The target was an HTH LytTR-type domain-containing protein from Alicyclobacillaceae, possibly just one domain of it.

Target sequence: MKQFINVKTMDGELKRTEIRRGVGFRLTTKEMILLREDVSYHIYLDDILGVISREEDETGIYQEKVGDTKVAHHFGASSYKIVATKLRMYNRSGMVERGSSTLFTQLSAGFSKQLLELLNA

The site combined the target strand from Leu49 to Ser53, neighbouring strands and loops, and a helix near the C terminus. The binder was a nanobody, numbered sequentially like the target.

Starting nanobody: QVQLQESGGGLVQAGGSLRVSCAASGRLPGKTTMAWFRQAPGKEREFLAAMKRSGKTKYGDSVRGRFTISRDYAKNSVDLQLDGLRPEDTAVYYCAALYFYDGDSDDPYENYWGQGTQVTVSS

Modelled complex:
């Protein structure tokens, strides 16, 4: 049984938790969190500038990058391109904050619906 | 369909001001964020400012208090006032229209980027 990294911080009220193919997802009223075994990626919802659906990326490429950052996870669900102004990454040693970032991720229909509702509130 | 055109760049002395403008040709998709970025040679693109459809604004940390984003409804443009300019502000300044997918369309929308306008700040 694999476990995800312990979440050191989480703002807002938890709305949804999902696990898809070894990646954890949390959505709160204030942030979206992606969990791996040794790192968590945190995006405040207020830092999200845009969201595009990318259905042709269903067979896509897993990648991760720093700076103008790309974090992509494709597991046969609808894909999304999310542009954010900041990305916070936590591991066992601490936190690193990066500037503008583009995330490519696959989200379930339920998760994406709640995310979009919170972004459009 | 939508084209973004930046204008207002140029050469200015340190401490000076410029106003850059971003005009859209055509109709932008519904929930669109207008944003300004910049990129200097050899550096990564940097977020400067954004204005959401609600009118809510957001600024990058390095430019807070010096740059001001505003909307000109008569020109259908989003402008960035650049005050207190420094040589390290020298860059190509890009406008972007960043779309929010709302679940109602079968087709994805694209983000739109302008070609950029050069800002050069001399000492």

Its CDR3 paired backbone to backbone with target Val51, while CDR2 reached target Asp46 and Asp47. Each mutant was made from the best design so far, the incumbent, and compared with it. All structures and outcomes here were predicted by a model, not measured in a laboratory.

## Mutant 1

K31E/Y101F left computed binding essentially level, and the incumbent stayed. In CDR1, Glu31 gave up the contact Lys31 had made with target Asn120. In CDR3, Phe101 kept the backbone hydrogen bond to target Val51 and still lay against Tyr80, but no longer against Ile52 or Ser53. Neither the lysine nor the tyrosine hydroxyl appeared essential.

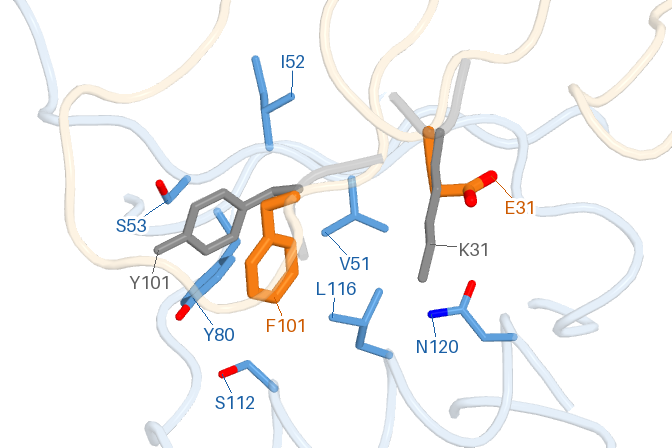
Y101F and K31E near target Val51, Tyr80 and Asn120, with old side chains gray, new ones orange and target residues blue. Each close-up shows one of several predicted models, with close polar atoms joined by dashes; a bond that most other predictions lack is treated as absent in the text.

## Mutant 2

K56S/N111G was inferior by the score and was dropped. Serine at CDR2 position 56 lost the salt bridge to target Asp46, and glycine at CDR3 position 111 only grazed target Ile52, where asparagine had rested. Either loss could have been responsible, and new contacts from binder Tyr109 to target Arg54 and Lys81 evidently did not compensate.

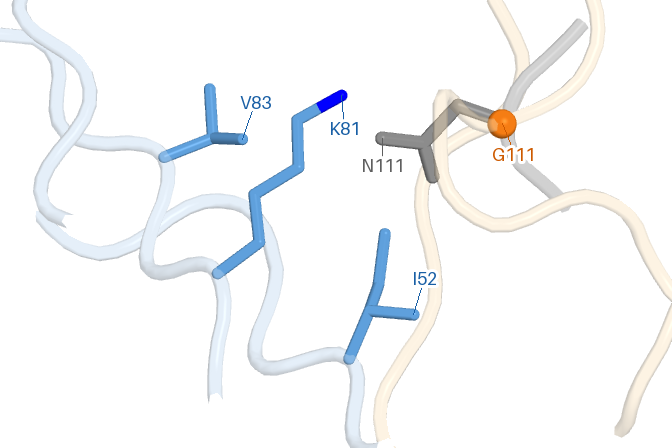
N111G beside target Ile52, Lys81 and Val83.

## Mutant 3

With T33I, computed binding went down sharply, and the model could not place the nanobody reliably. Thr33 in CDR1 had touched target Leu49 and hydrogen-bonded to its backbone. Isoleucine has no hydroxyl and is bulkier, so lost bonding or crowding may have been the cause. The starting design remained the incumbent.

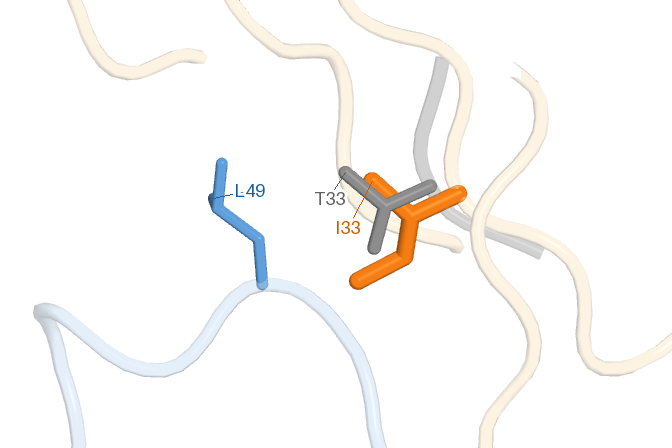
T33I next to target Leu49.

## Mutant 4

F100P was far inferior by the score, gave no trustworthy complex and was discarded. Phe100 in CDR3 had covered target residues Ile48 through Val51, along with Leu119. Proline offers much less nonpolar surface and restricts the backbone, which probably disturbed the pairing of binder residues 99 and 101 with target Val51.

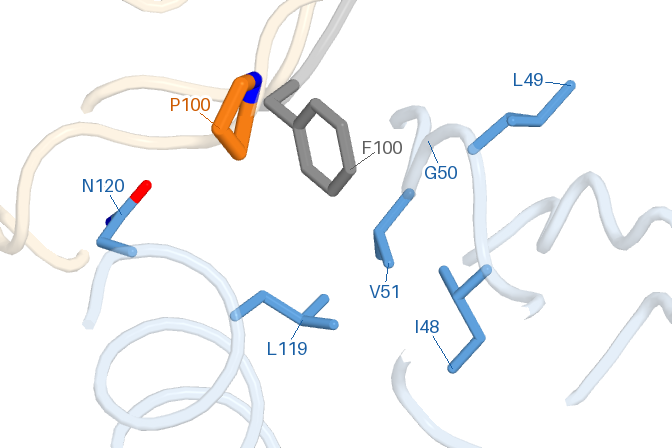
F100P among target Ile48, Leu49, Gly50, Val51 and Leu119.

## Mutant 5

F100I sent computed binding up and became the incumbent. Isoleucine kept the contacts with target Leu49, Gly50, Val51 and Leu119, giving up Ile48. Binder Arg45 gained backbone pairing with target Ser100, and binder Tyr101 a backbone hydrogen bond to target Asn120, although binder Thr33 lost its hold on Leu49. A compact, beta-branched side chain suits a strand and may have let the nanobody sit better.

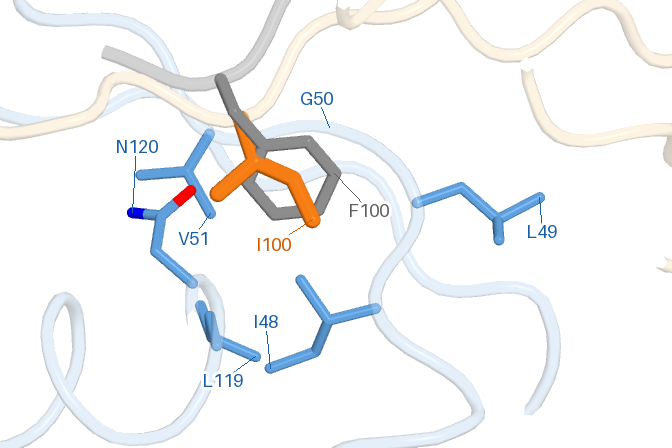
F100I facing target Leu49, Gly50, Val51 and Leu119.

## Mutant 6

N111D was superior by the score and was carried forward. In the incumbent, Asn111 had only brushed target Gly50, Ile52 and Val83. Aspartate settled against Ile52 and formed a salt bridge with target Lys81. Since the two side chains are nearly the same size, the added charge was the likely source of the gain.

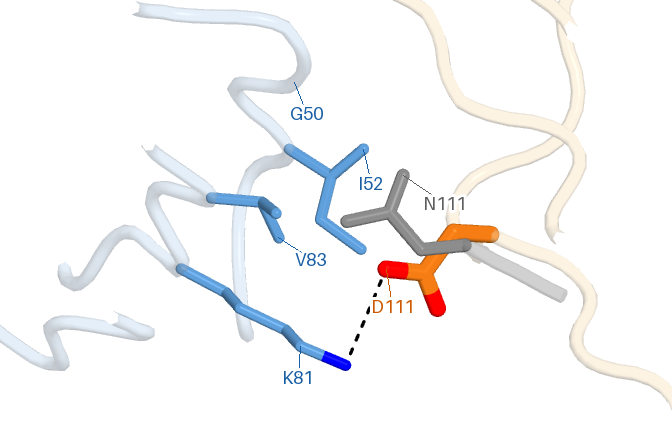
N111D near target Ile52, Lys81 and Val83.

## Mutant 7

Computed binding went down steeply with D111S, so Asp111 stayed. Serine still hydrogen-bonded to target Lys81, but the salt bridge and the packing on target Ile52 were gone. A short, neutral side chain was apparently a poor substitute for a carboxylate here.

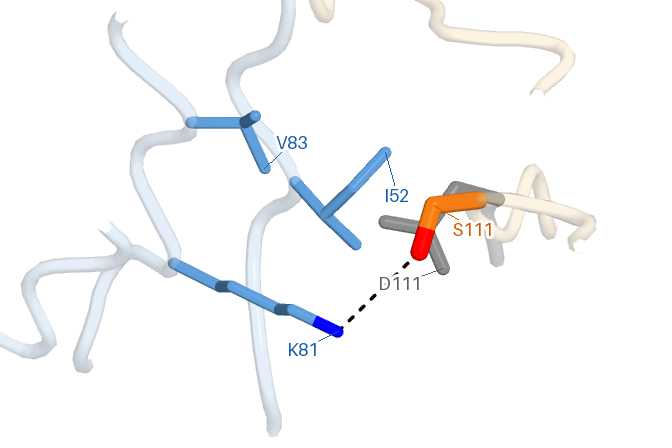
D111S beside target Ile52, Lys81 and Val83.

## Mutant 8

P108V made no real difference to the score and was not kept. Neither proline nor valine at this CDR3 position had a lasting contact with the target. Binder Tyr101 picked up a contact with target Tyr80, to no evident benefit.

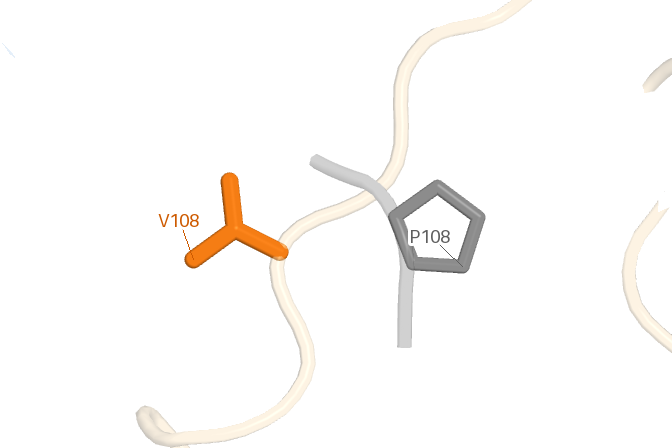
P108V, with no target residue close enough to be drawn.

## Mutant 9

I100V/D111N was inferior by the score, leaving the incumbent in place. The smaller Val100 still reached target Val51 and Leu119 but not Gly50. Asn111 stayed against target Ile52 without the salt bridge to Lys81. Undoing the earlier N111D gain could account for the decline, so the effect of valine itself remained uncertain.

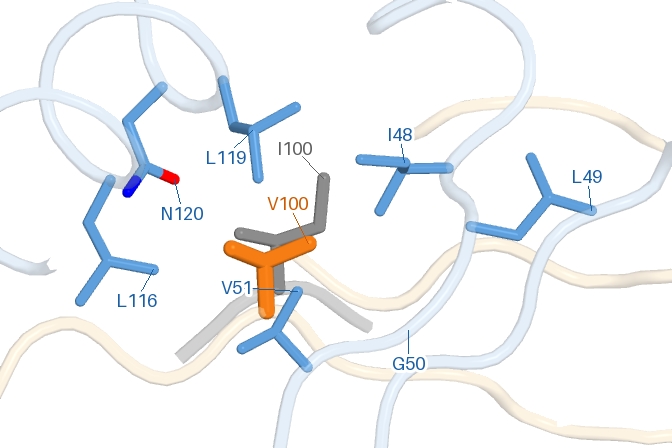
I100V among target Leu49, Gly50, Val51 and Leu119.

## Mutant 10

Under K58D, computed binding held about steady, and the incumbent was retained. Lys58 in CDR2 had packed against target Asp47 and formed a salt bridge with it, whereas aspartate made no persistent contact. That even a charge reversal was tolerated suggested this pair contributed little.

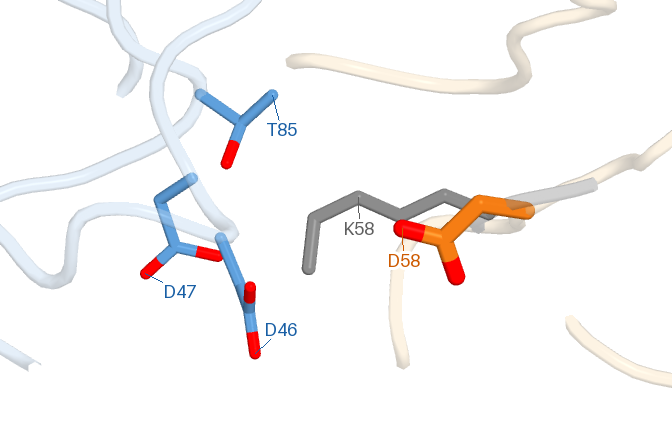
K58D near target Asp46, Asp47 and Thr85.

## Mutant 11

Y101E/G103P took computed binding up, and both mutations entered the incumbent. Glu101 preserved the backbone hydrogen bonds to target Val51 and Asn120, packed against Ile52 and Ser53, and hydrogen-bonded to both the side chain and backbone of Ser53. Gly103 had made no stable contact, but proline lay against Leu116, Glu117 and Asn120 of the target helix. Binder Asp104 also gained a salt bridge to target Lys113.

A carboxylate is a good acceptor for serine, and proline may have stiffened CDR3 while adding surface. Neither mutation was tried alone, so the credit could not be divided.

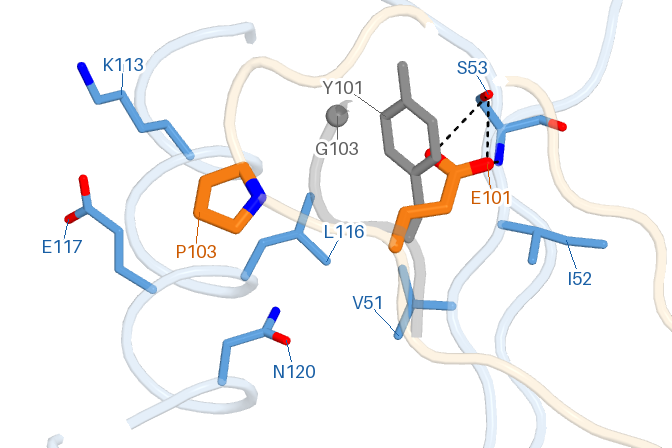
Y101E and G103P against target Ser53, Lys113, Leu116, Glu117 and Asn120.

## Mutant 12

L98S/D102Y proved far inferior by the score, yielded no dependable placement and was rejected. Leu98 in CDR3 had sat on target Leu49 and Val83, a nonpolar patch poorly suited to serine. Asp102 had only skimmed target Leu116 and Asn120, and a tyrosine there might have crowded the helix. Either mutation could have caused the collapse.

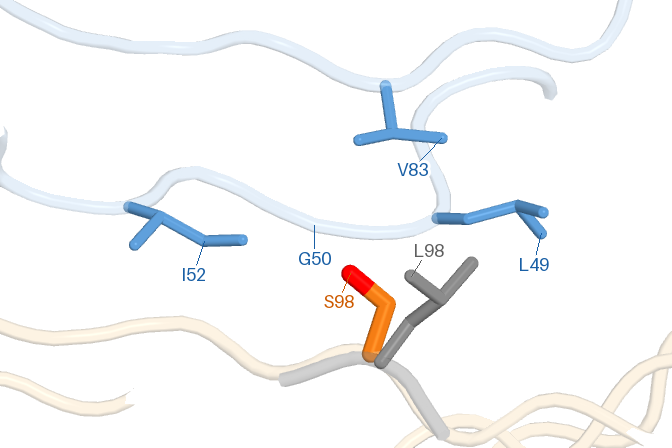
L98S near target Leu49, Ile52 and Val83.

## Mutant 13

A35S left computed binding roughly where it was, and the incumbent stood. Alanine and serine at this CDR1 position both made only glancing contact with target Leu49. A new hydrogen bond from binder Lys31 to target Asn120 brought no clear advantage.

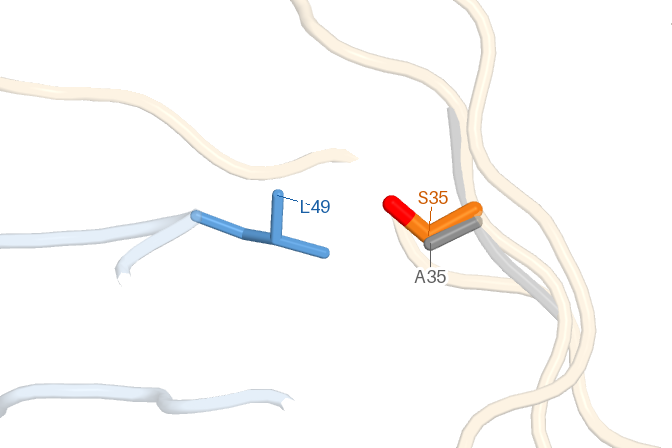
A35S beside target Leu49.

## Mutant 14

Computed binding went down with Y99K, which was not adopted. Lysine kept the backbone hydrogen bond to target Val51, so the direct contacts did not explain the drop. Elsewhere, binder Glu44 lost its hydrogen bond to target Gly99, and binder Asp104 its salt bridge to target Lys113. The tyrosine may have helped hold CDR3 in shape.

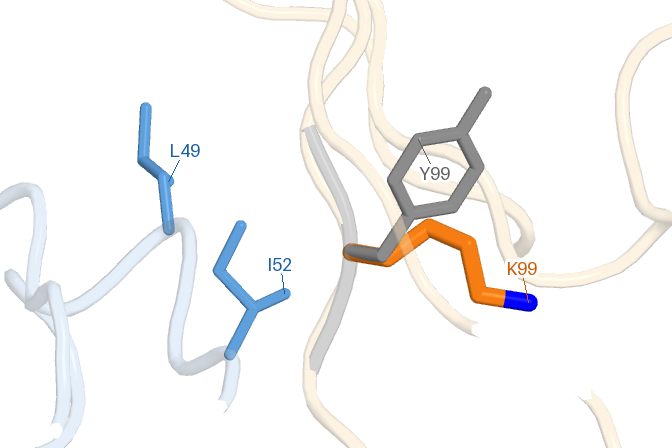
Y99K near target Leu49 and Ile52.

## Mutant 15

Y99N/E101L was inferior by the score and was set aside. Both positions still paired with the backbone of target Val51. Leu101 touched target Leu116 but lost the packing on Ile52 and Ser53 and the hydrogen bonds to Ser53. Binder Glu44 and Arg45 also lost backbone bonds to target Gly99 and Ser100. Since replacing Tyr99 alone had already hurt, the leucine could not be singled out.

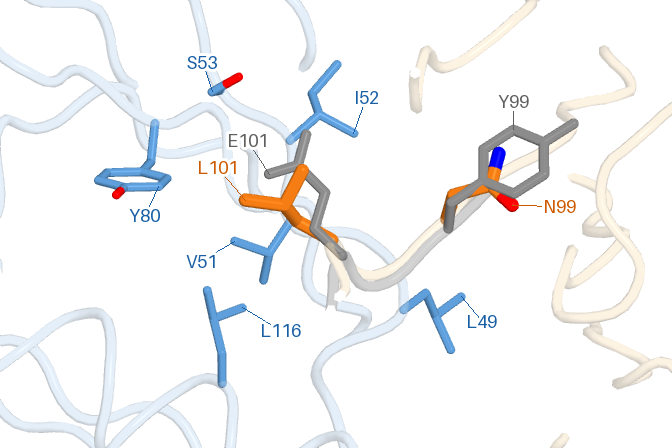
E101L and Y99N near target Val51, Ile52, Ser53 and Leu116.

## Mutant 16

With I100L/E110L, computed binding went a long way down, and the incumbent was kept. Leu100 touched target Val51 instead of Leu49, while still reaching Gly50 and Leu119. CDR3 position 110 scarcely met target Ile52 as either glutamate or leucine. Binder Glu44 and Arg45 lost hydrogen bonds to target Gly99 and Ser100, hinting at a shifted nanobody, but the modest local changes did not explain so large a fall.

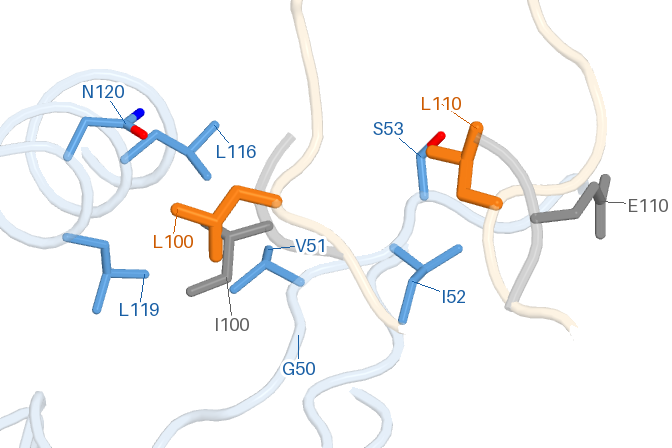
I100L and E110L near target Gly50, Val51, Ile52 and Leu119.

## The resulting design

The best design was mutant 11, carrying F100I/Y101E/G103P/N111D. It was far superior to the start by the score, and its interface was predicted with confidence.

Final sequence: QVQLQESGGGLVQAGGSLRVSCAASGRLPGKTTMAWFRQAPGKEREFLAAMKRSGKTKYGDSVRGRFTISRDYAKNSVDLQLDGLRPEDTAVYYCAALYIEDPDSDDPYEDYWGQGTQVTVSS

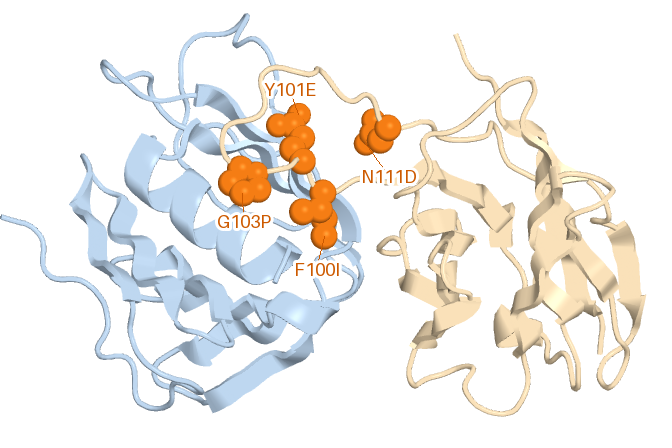
The whole final complex, with the target pale blue, the binder pale orange and the side chains that differ from the start as orange spheres.

## What the predictions favored

The predictions favored a CDR3 that ran along the target strand, with binder positions 99 and 101 bonded to the backbone of Val51. Around that pairing they favored Leu98 over target Leu49 and Val83, tyrosine at 99, and isoleucine at 100 against target Leu49, Gly50 and Leu119. The clearest polar preference was for aspartate at binder 111, opposite target Lys81. Binder Glu101 and Pro103 were favored as a pair, engaging target Ser53 and the helix, with binder Asp104 reaching target Lys113.

The framework also carried part of the modelled interface: Glu44 and Arg45 met the target stretch from Arg98 to Thr102, Phe47 lay on target Leu49 and Thr85, and Asp61 paired with target Lys86. None of these was mutated. Binder positions 35, 58 and 108 tolerated the mutations tried, as did 31 within a double mutant.

The single mutations to avoid were proline at binder 100, isoleucine at 33, serine at 111 and lysine at 99. Serine at 98 and leucine at 100 were also suspect, though each was tried only alongside another mutation.